Student: Which surface of the target, an octopus Mind bomb SH3 repeat domain-containing protein, does this 84-residue minibinder cover?

Target: MGLIVSRRKFKEDELVKVNVDVDMLKMMQKGHGGWDPRMEDLIGQVGSVHGIYPSGDVVVEYREIRAYLTFNPDALTKVNQ

Starting binder: MSEAVEELVENLRQLHEEGLEEEFRENVASEAANFAEEVGIDPDAAQNILKTAFMQVKKGGSDEEIAERVQEAVEIQQEYLAEQ

Predicted starting complex, target first:
């Protein structure tokens, strides 16, 4: 787990969702993994944390579309268990 | 599957097997810029693609599965750039 350093807000396998609108997300992604056009349709969708970079940026797995997408951690909210 | 994507994944596997994670971190920005130019995508997107692929390599994903996901990401980014 060399991608987990400090200031951990999330942990691996935790369920999360993007909780900002598309315009806000595009802005927040600058310097935090950049924009992927699939992200718009993923807003509000549940994914699982695949890993966390030392910067705190979070890689989220969406198994239904077989995708890994990196988000600014401030755009993510934990999903209740 | 493009030759560039296959070569990328092979190179990332080699870096991992040789224990050269720090070298990856030091060079990922420049390597991402080269990859972005080669396949015609945004450099920031390329950096995300490289970092994510390396994480998948480290977690034990197969090279074939990783390459398929990289290829899909590249195609999406190519289309996105062309629409701008």
């Amino acid at each position: 787990m060399g991608l987990i350093v400090s200031r951990r807000k999330f942990k691996e396998d935790e369920l999360v969702k993007v909780n900002v609108d598309v315009d806000m997300l595009k802005m927040m992604q600058k310097g935090h993994g950049g924009w992927d056009p699939r992200m718009e349709d993923l807003i509000g969708q549940v994914g699982s944390v695949h890993g966390i970079y030392p910067s705190g940026d979070v890689v989220v797995e969406y198994r239904e579309i077989r995708a890994y997408l990196t988000f600014n951690p401030d755009a993510l909210t934990k999903v209740n268990q | 599957m493009s030759e560039a994507v296959e070569e990328l994944v092979e190179n990332l596997r080699q870096l991992h097997e040789e224990g050269l994670e720090e070298e990856f971190r030091e060079n990922v920005a420049s390597e991402a810029a080269n990859f972005a130019e080669e396949v015609g995508i945004d450099p920031d997107a390329a950096q995300n693609i490289l970092k994510t692929a390396f994480m998948q390599v480290k977690k034990g994903g197969s090279d074939e599965e990783i390459a398929e996901r990289v290829q899909e990401a590249v195609e999406i980014q190519q289309e996105y750039l062309a629409e701008q």

Tutor: Its third and fourth helices cover strands bearing target Tyr53, Tyr68 and Thr70, and a loop running from Gly33 to Pro37. All structures and binding effects here are computed, not measured.

Student: Might alanine in place of binder Gln77 be expected to bind more poorly?

Tutor: No; it should bind far better, and becomes the current lead. Gln77, in helix 4, hydrogen-bonds to the target's Trp35 backbone; alanine makes no lasting contact. The binder shifts, bringing its Phe24 against target Tyr53 and its Asp44 against Gly34. Perhaps the shorter side chain allows a better seating.

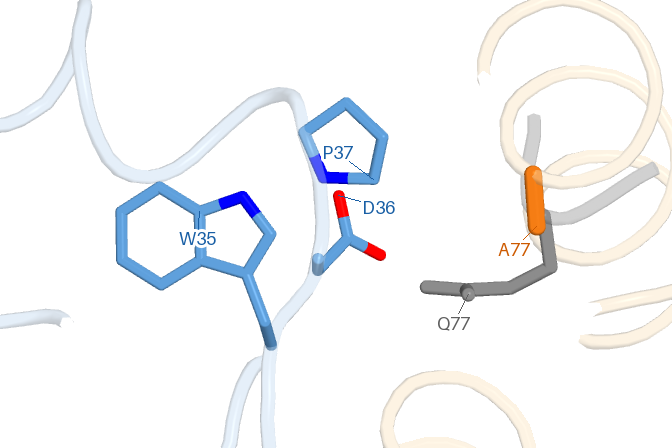
Alanine in place of Gln77 near target Trp35 and Pro37, with the old side chain gray, the new orange and target residues blue. Here and below, any dashes link polar atoms that lie close in one sampled model; the text counts only contacts that most of the models share.

Student: Compared with the current lead, does tryptophan in place of binder Gln56 improve binding?

Tutor: No, predicted binding declines sharply. Both residues rest on target Tyr68 from helix 3, but binder Phe24 and Phe54 now lose Tyr53. The bulky ring may unseat the helix.

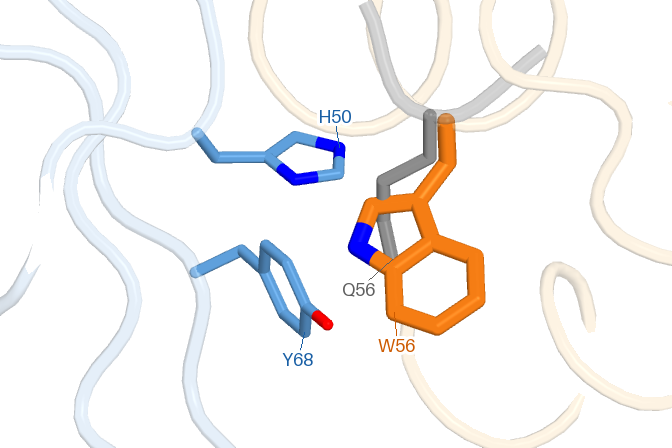
Tryptophan in place of Gln56, with target His50 and Tyr68.

Student: Assess whether leucine in place of binder Ala45 damages binding.

Tutor: It does; predicted binding suffers greatly. This helix 3 alanine grazes target Trp35, whereas leucine presses on Asp36 and Pro37, probably crowding the loop.

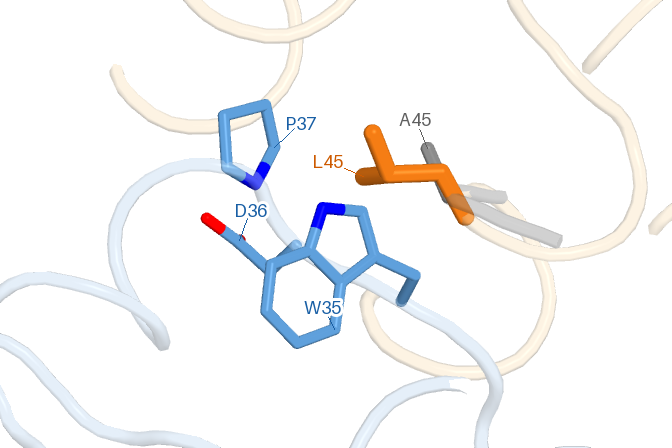
Leucine in place of Ala45, with target Trp35, Asp36 and Pro37.

Student: Is it correct that serine in place of binder Arg69 outperforms the current lead?

Tutor: Incorrect; predicted performance is on par. Arg69, in helix 4, hydrogen-bonds to target Arg66's backbone but brings two positive charges together. Serine gives up both, which may cancel out.

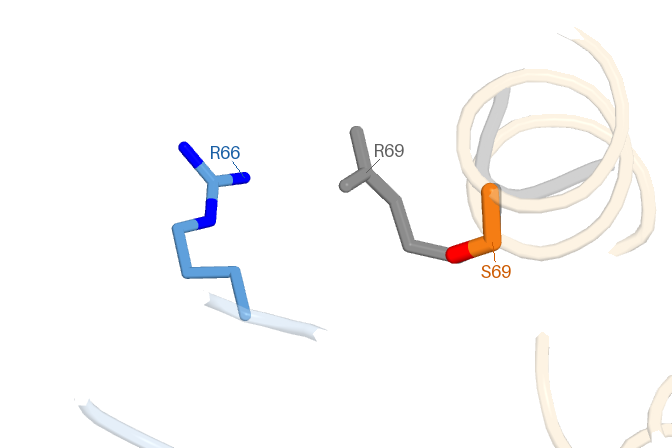
Serine in place of Arg69, with target Arg66.

Student: Does the binder do better with valine in place of Ala45 and glutamine in place of Asn48?

Tutor: No, the candidates are predicted to perform alike. Valine meets target Trp35 and Pro37. Glutamine keeps asparagine's hydrogen bonds to Gly33 and Thr70 and adds one to Gly34, but binder Phe24 leaves Tyr53. Extra contacts bring no net gain.

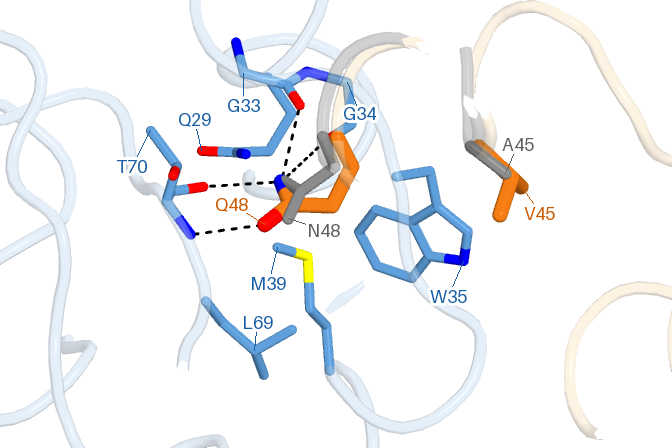
Valine in place of Ala45 and glutamine in place of Asn48, with target Gly33, Gly34, Trp35 and Thr70.

Student: Might glutamine in place of binder Glu72 weaken binding?

Tutor: No; binding should be similar. Either residue only brushes target Arg38 and Arg66 from helix 4, so the charge seems unimportant.

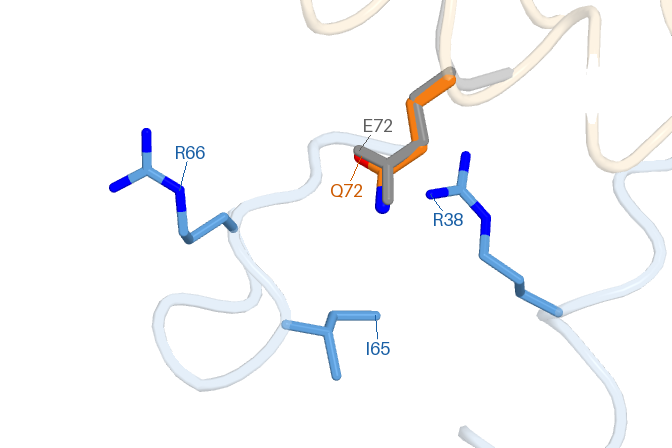
Glutamine in place of Glu72, with target Arg38 and Arg66.

Student: Is binding improved with asparagine in place of binder Ala45 and phenylalanine in place of Arg69?

Tutor: No, predicted binding falls steeply. Neither holds a target contact, the hydrogen bond to Arg66 goes, and binder Phe24 and Phe54 leave Tyr53. Neither substitution can be blamed alone.

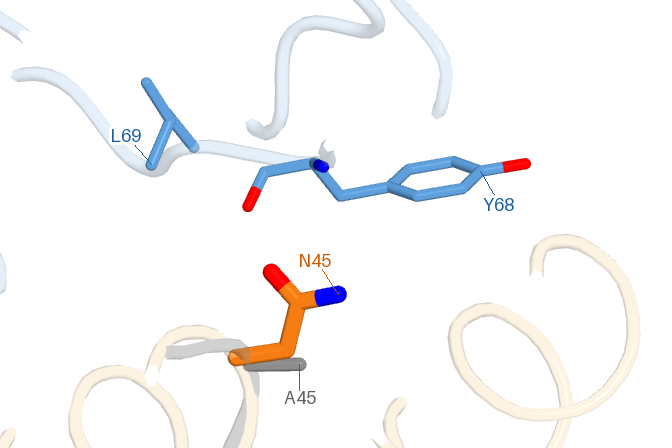
Asparagine in place of Ala45 near target Tyr68 and Leu69, with the old binder laid onto the new pose.

Student: Assess whether glutamate in place of binder Lys51, with lysine in place of Thr52, harms binding.

Tutor: It does; predicted binding is far worse, with no reliable placement of the binder. In the current lead's helix 3, Lys51 lies on target Tyr53 and pairs with Asp57, while Thr52 hydrogen-bonds to Thr70. Glutamate could repel Asp57, and lysine may not fit against the strand.

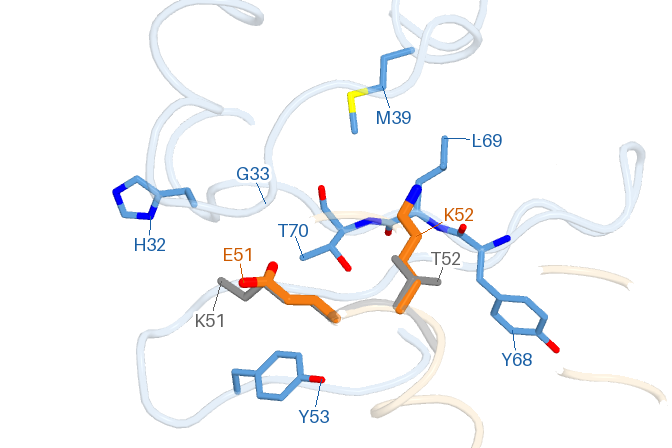
Glutamate in place of Lys51 and lysine in place of Thr52, laid onto the earlier pose, with target Tyr53, Tyr68 and Thr70.

Student: Is it fair to say that glutamine in place of binder Glu68, with alanine in place of Arg69, beats the current lead?

Tutor: No; they are predicted to be level. Position 68, in helix 4, has no stable contact either way, and alanine gives up target Arg66. Arg69 again looks dispensable.

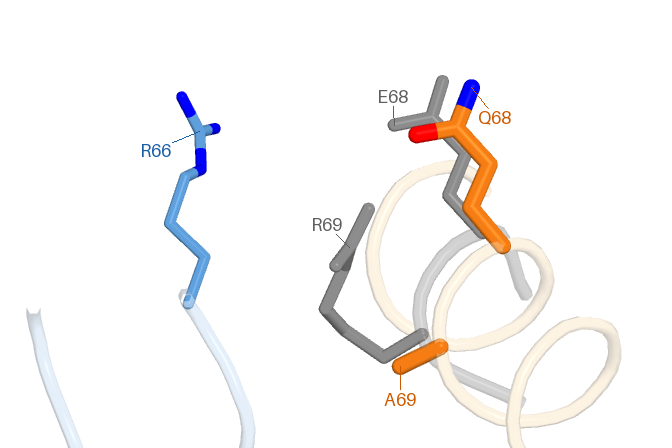
Glutamine in place of Glu68 and alanine in place of Arg69, with target Arg66.

Student: Does arginine in place of both binder Lys51 and Glu68 outperform the current lead?

Tutor: No, it is predicted to underperform badly. Arg51 keeps the salt bridge to target Asp57 and adds a hydrogen bond to Ser55, while Arg68 makes no steady contact. Binder Asn48 loses its packing on Thr70, but the contacts don't clearly explain so large a drop.

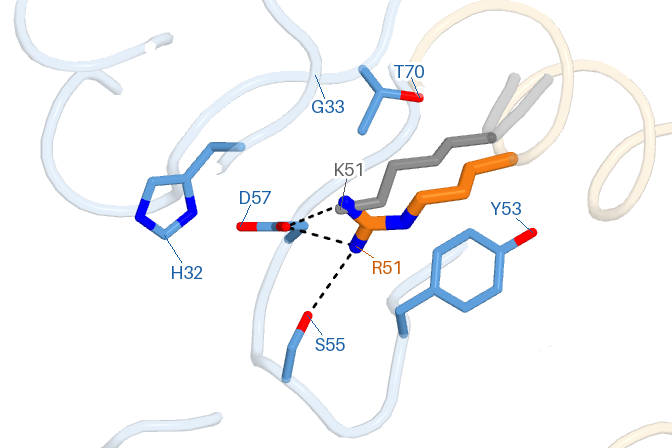
Arginine in place of Lys51, with target Tyr53, Ser55 and Asp57.

Student: Might methionine in place of binder Lys51 bind more poorly?

Tutor: No; it should bind better, and is carried forward. The salt bridge to target Asp57 disappears, but methionine keeps the backbone hydrogen bond to Tyr53 and nestles among Gly33, Tyr53, Asp57 and Thr70. A nonpolar chain is probably easier to bury here than a charged one.

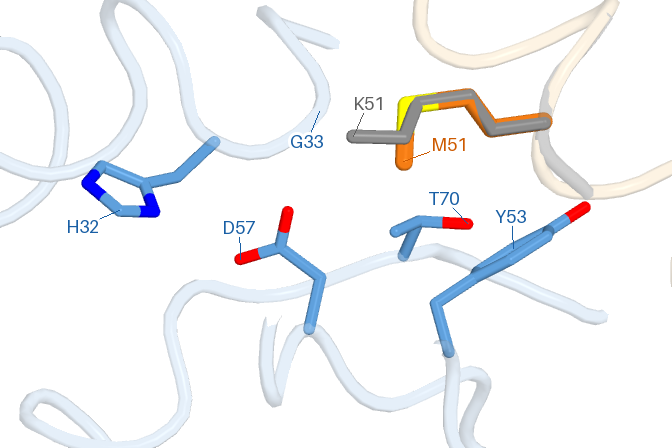
Methionine in place of Lys51, with target Gly33, Tyr53, Asp57 and Thr70.

Student: Against this new lead, does isoleucine in place of binder Phe24 improve binding?

Tutor: No, predicted binding is on a par. This helix 2 position loses touch with target Tyr53, so that contact appears optional.

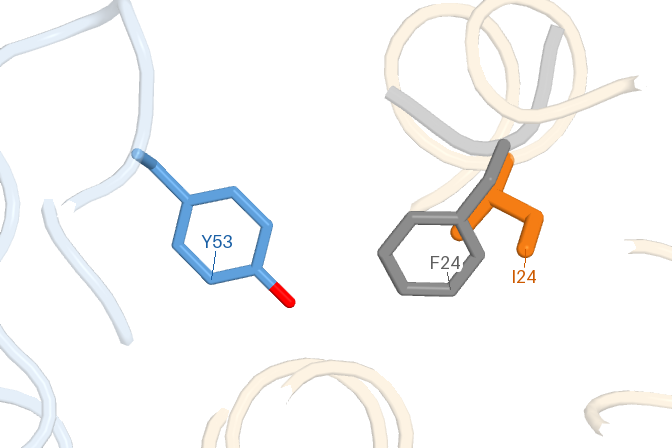
Isoleucine in place of Phe24, with target Tyr53.

Student: Assess whether glutamate in place of binder Gln47, with serine in place of Thr52, damages binding.

Tutor: It doesn't; predicted binding improves, and both join the current lead. Glutamate lies on target Gly33 as glutamine does. Serine keeps the hydrogen bonds to Thr70 and adds one to Tyr68's backbone, while binder Arg25 gains Tyr53, Ser55 and Asp57. Losing a methyl may let helix 3 sit closer, though neither substitution appears alone.

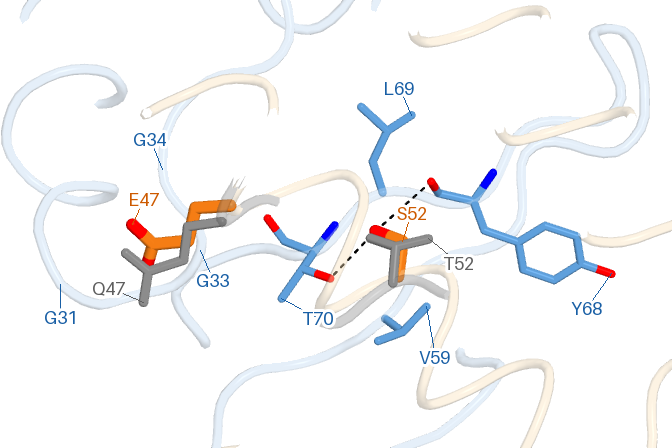
Glutamate in place of Gln47 and serine in place of Thr52, with target Gly33, Tyr68 and Thr70.

Student: Is it correct that tyrosine in place of binder Phe54 does better still?

Tutor: Incorrect; predicted performance is unchanged. Either ring leans on target Tyr53 from helix 3, and the hydroxyl finds no new target partner.

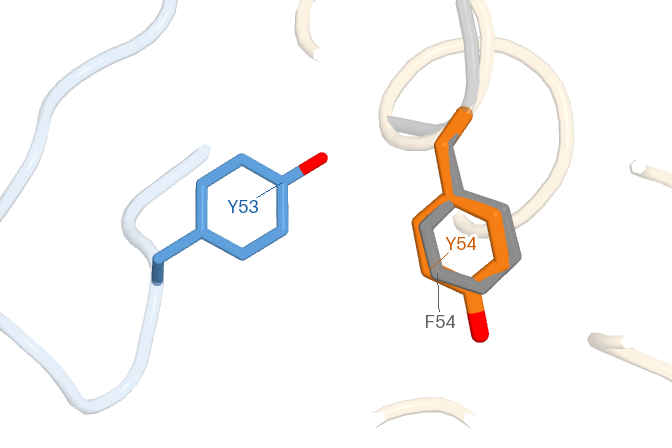
Tyrosine in place of Phe54, with target Tyr53.

Student: Does glutamate in place of binder Asp44 outperform the current lead?

Tutor: No, they are expected to perform alike. Both lie against target Gly34 and Trp35 from helix 3. Glutamate also reaches Lys30, but a surface salt bridge competes with water and may add little.

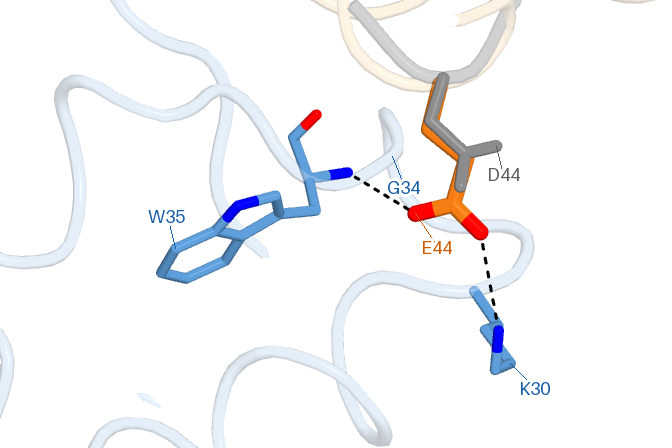
Glutamate in place of Asp44, with target Lys30, Gly34 and Trp35.

Student: Might alanine in place of binder Glu83 bind more poorly?

Tutor: No; binding should be similar. At the end of helix 4, neither residue engages the target.

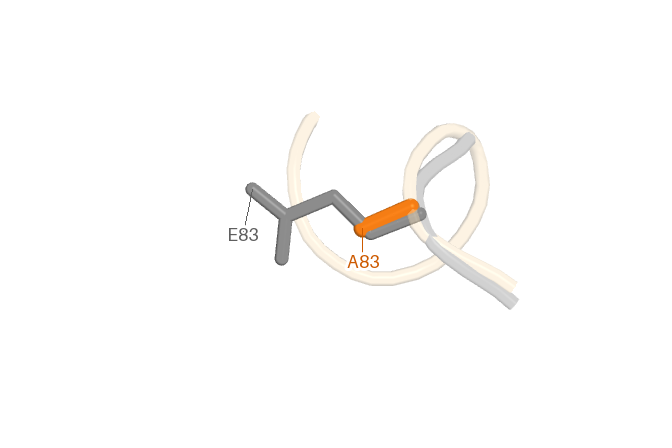
Alanine in place of Glu83, with no target residue close enough to draw.

Student: Compared with the current lead, does leucine in place of binder Met51 improve binding?

Tutor: No, predicted binding is comparable. Leucine likewise covers target Tyr53 and Thr70, and also touches Gly33, suggesting that nonpolar character matters more than exact shape.

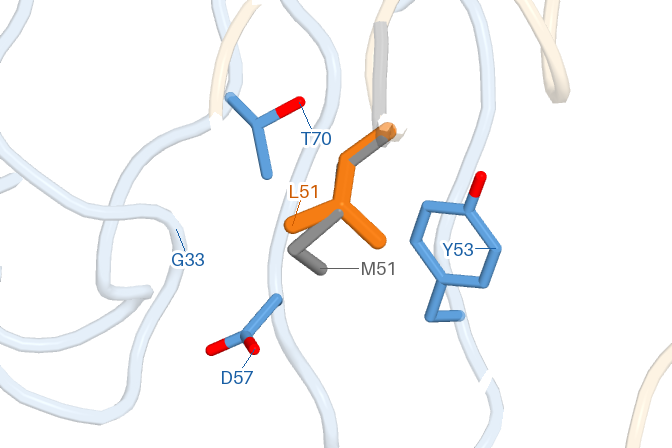
Leucine in place of Met51, with target Gly33, Tyr53 and Thr70.

Student: Assess whether leucine in place of binder Phe24 damages binding.

Tutor: It doesn't; predicted binding is stable. Leucine loses target Tyr53, and binder Arg25 lets go of Tyr53, Ser55 and Asp57, so those contacts also seem expendable.

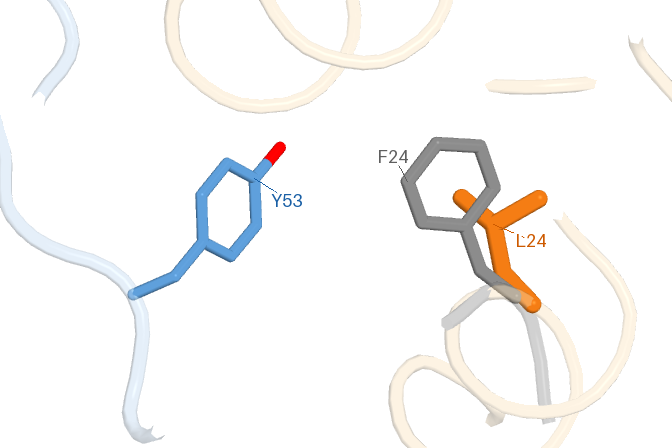
Leucine in place of Phe24, with target Tyr53.

Student: Is it correct that alanine in place of binder Glu21, with glycine in place of Met55, outperforms the current lead?

Tutor: Incorrect; predicted binding is far poorer, and no dependable bound arrangement emerges. Glu21, in helix 2, only skims target Tyr53 and Pro54, whereas Met55 covers Gly51, Ile52, Tyr53 and Val59. Glycine removes that packing and may loosen helix 3, making it the likelier cause, though unproven.

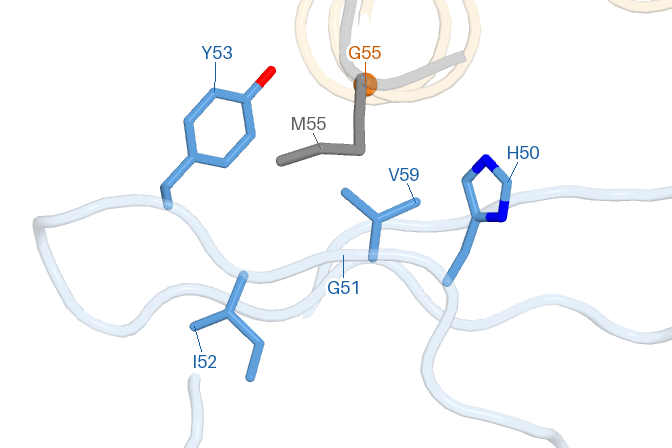
Glycine in place of Met55, laid onto the earlier pose, with target Gly51, Ile52, Tyr53 and Val59.

Student: Which candidate is best overall?

Tutor: The one carrying Glu47, Met51, Ser52 and Ala77. It is predicted to bind far better than the start, with a confidently modelled interface.

Final binder: MSEAVEELVENLRQLHEEGLEEEFRENVASEAANFAEEVGIDPDAAENILMSAFMQVKKGGSDEEIAERVQEAVEIAQEYLAEQ

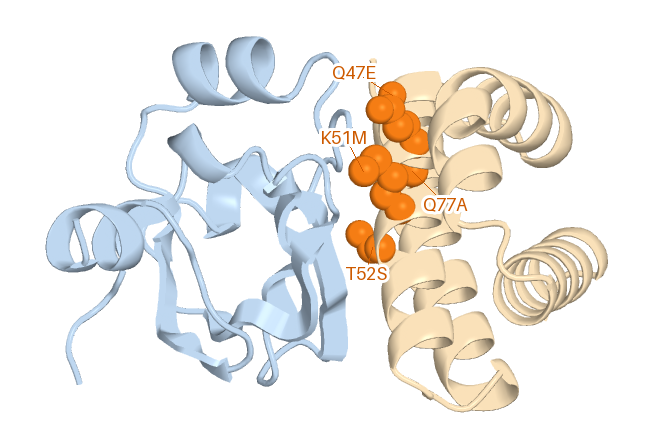
The final complex, with the target pale blue, the binder pale orange and side chains that differ from the start as orange spheres.

Student: What does this target want from a binder?

Tutor: The predictions favor an interface carried by binder helix 3. That means methionine or leucine at 51 against target Tyr53 and Thr70, and methionine at 55 over Val59 and its neighbors. Small, polar Ser52, favored together with Glu47, hydrogen-bonds to target Tyr68 and Thr70, while Asn48 links Gly33 and Thr70. Alanine is preferred to glutamine at binder 77, and positions 24, 72 and 83 tolerate the changes tried.

They disfavor tryptophan at binder 56 and leucine at 45. Glu51 with Lys52, Arg51 with Arg68, Asn45 with Phe69, and Ala21 with Gly55 are also disfavored, though only as pairs. Overall, a snug, uncrowded fit appears to count for more than additional salt bridges.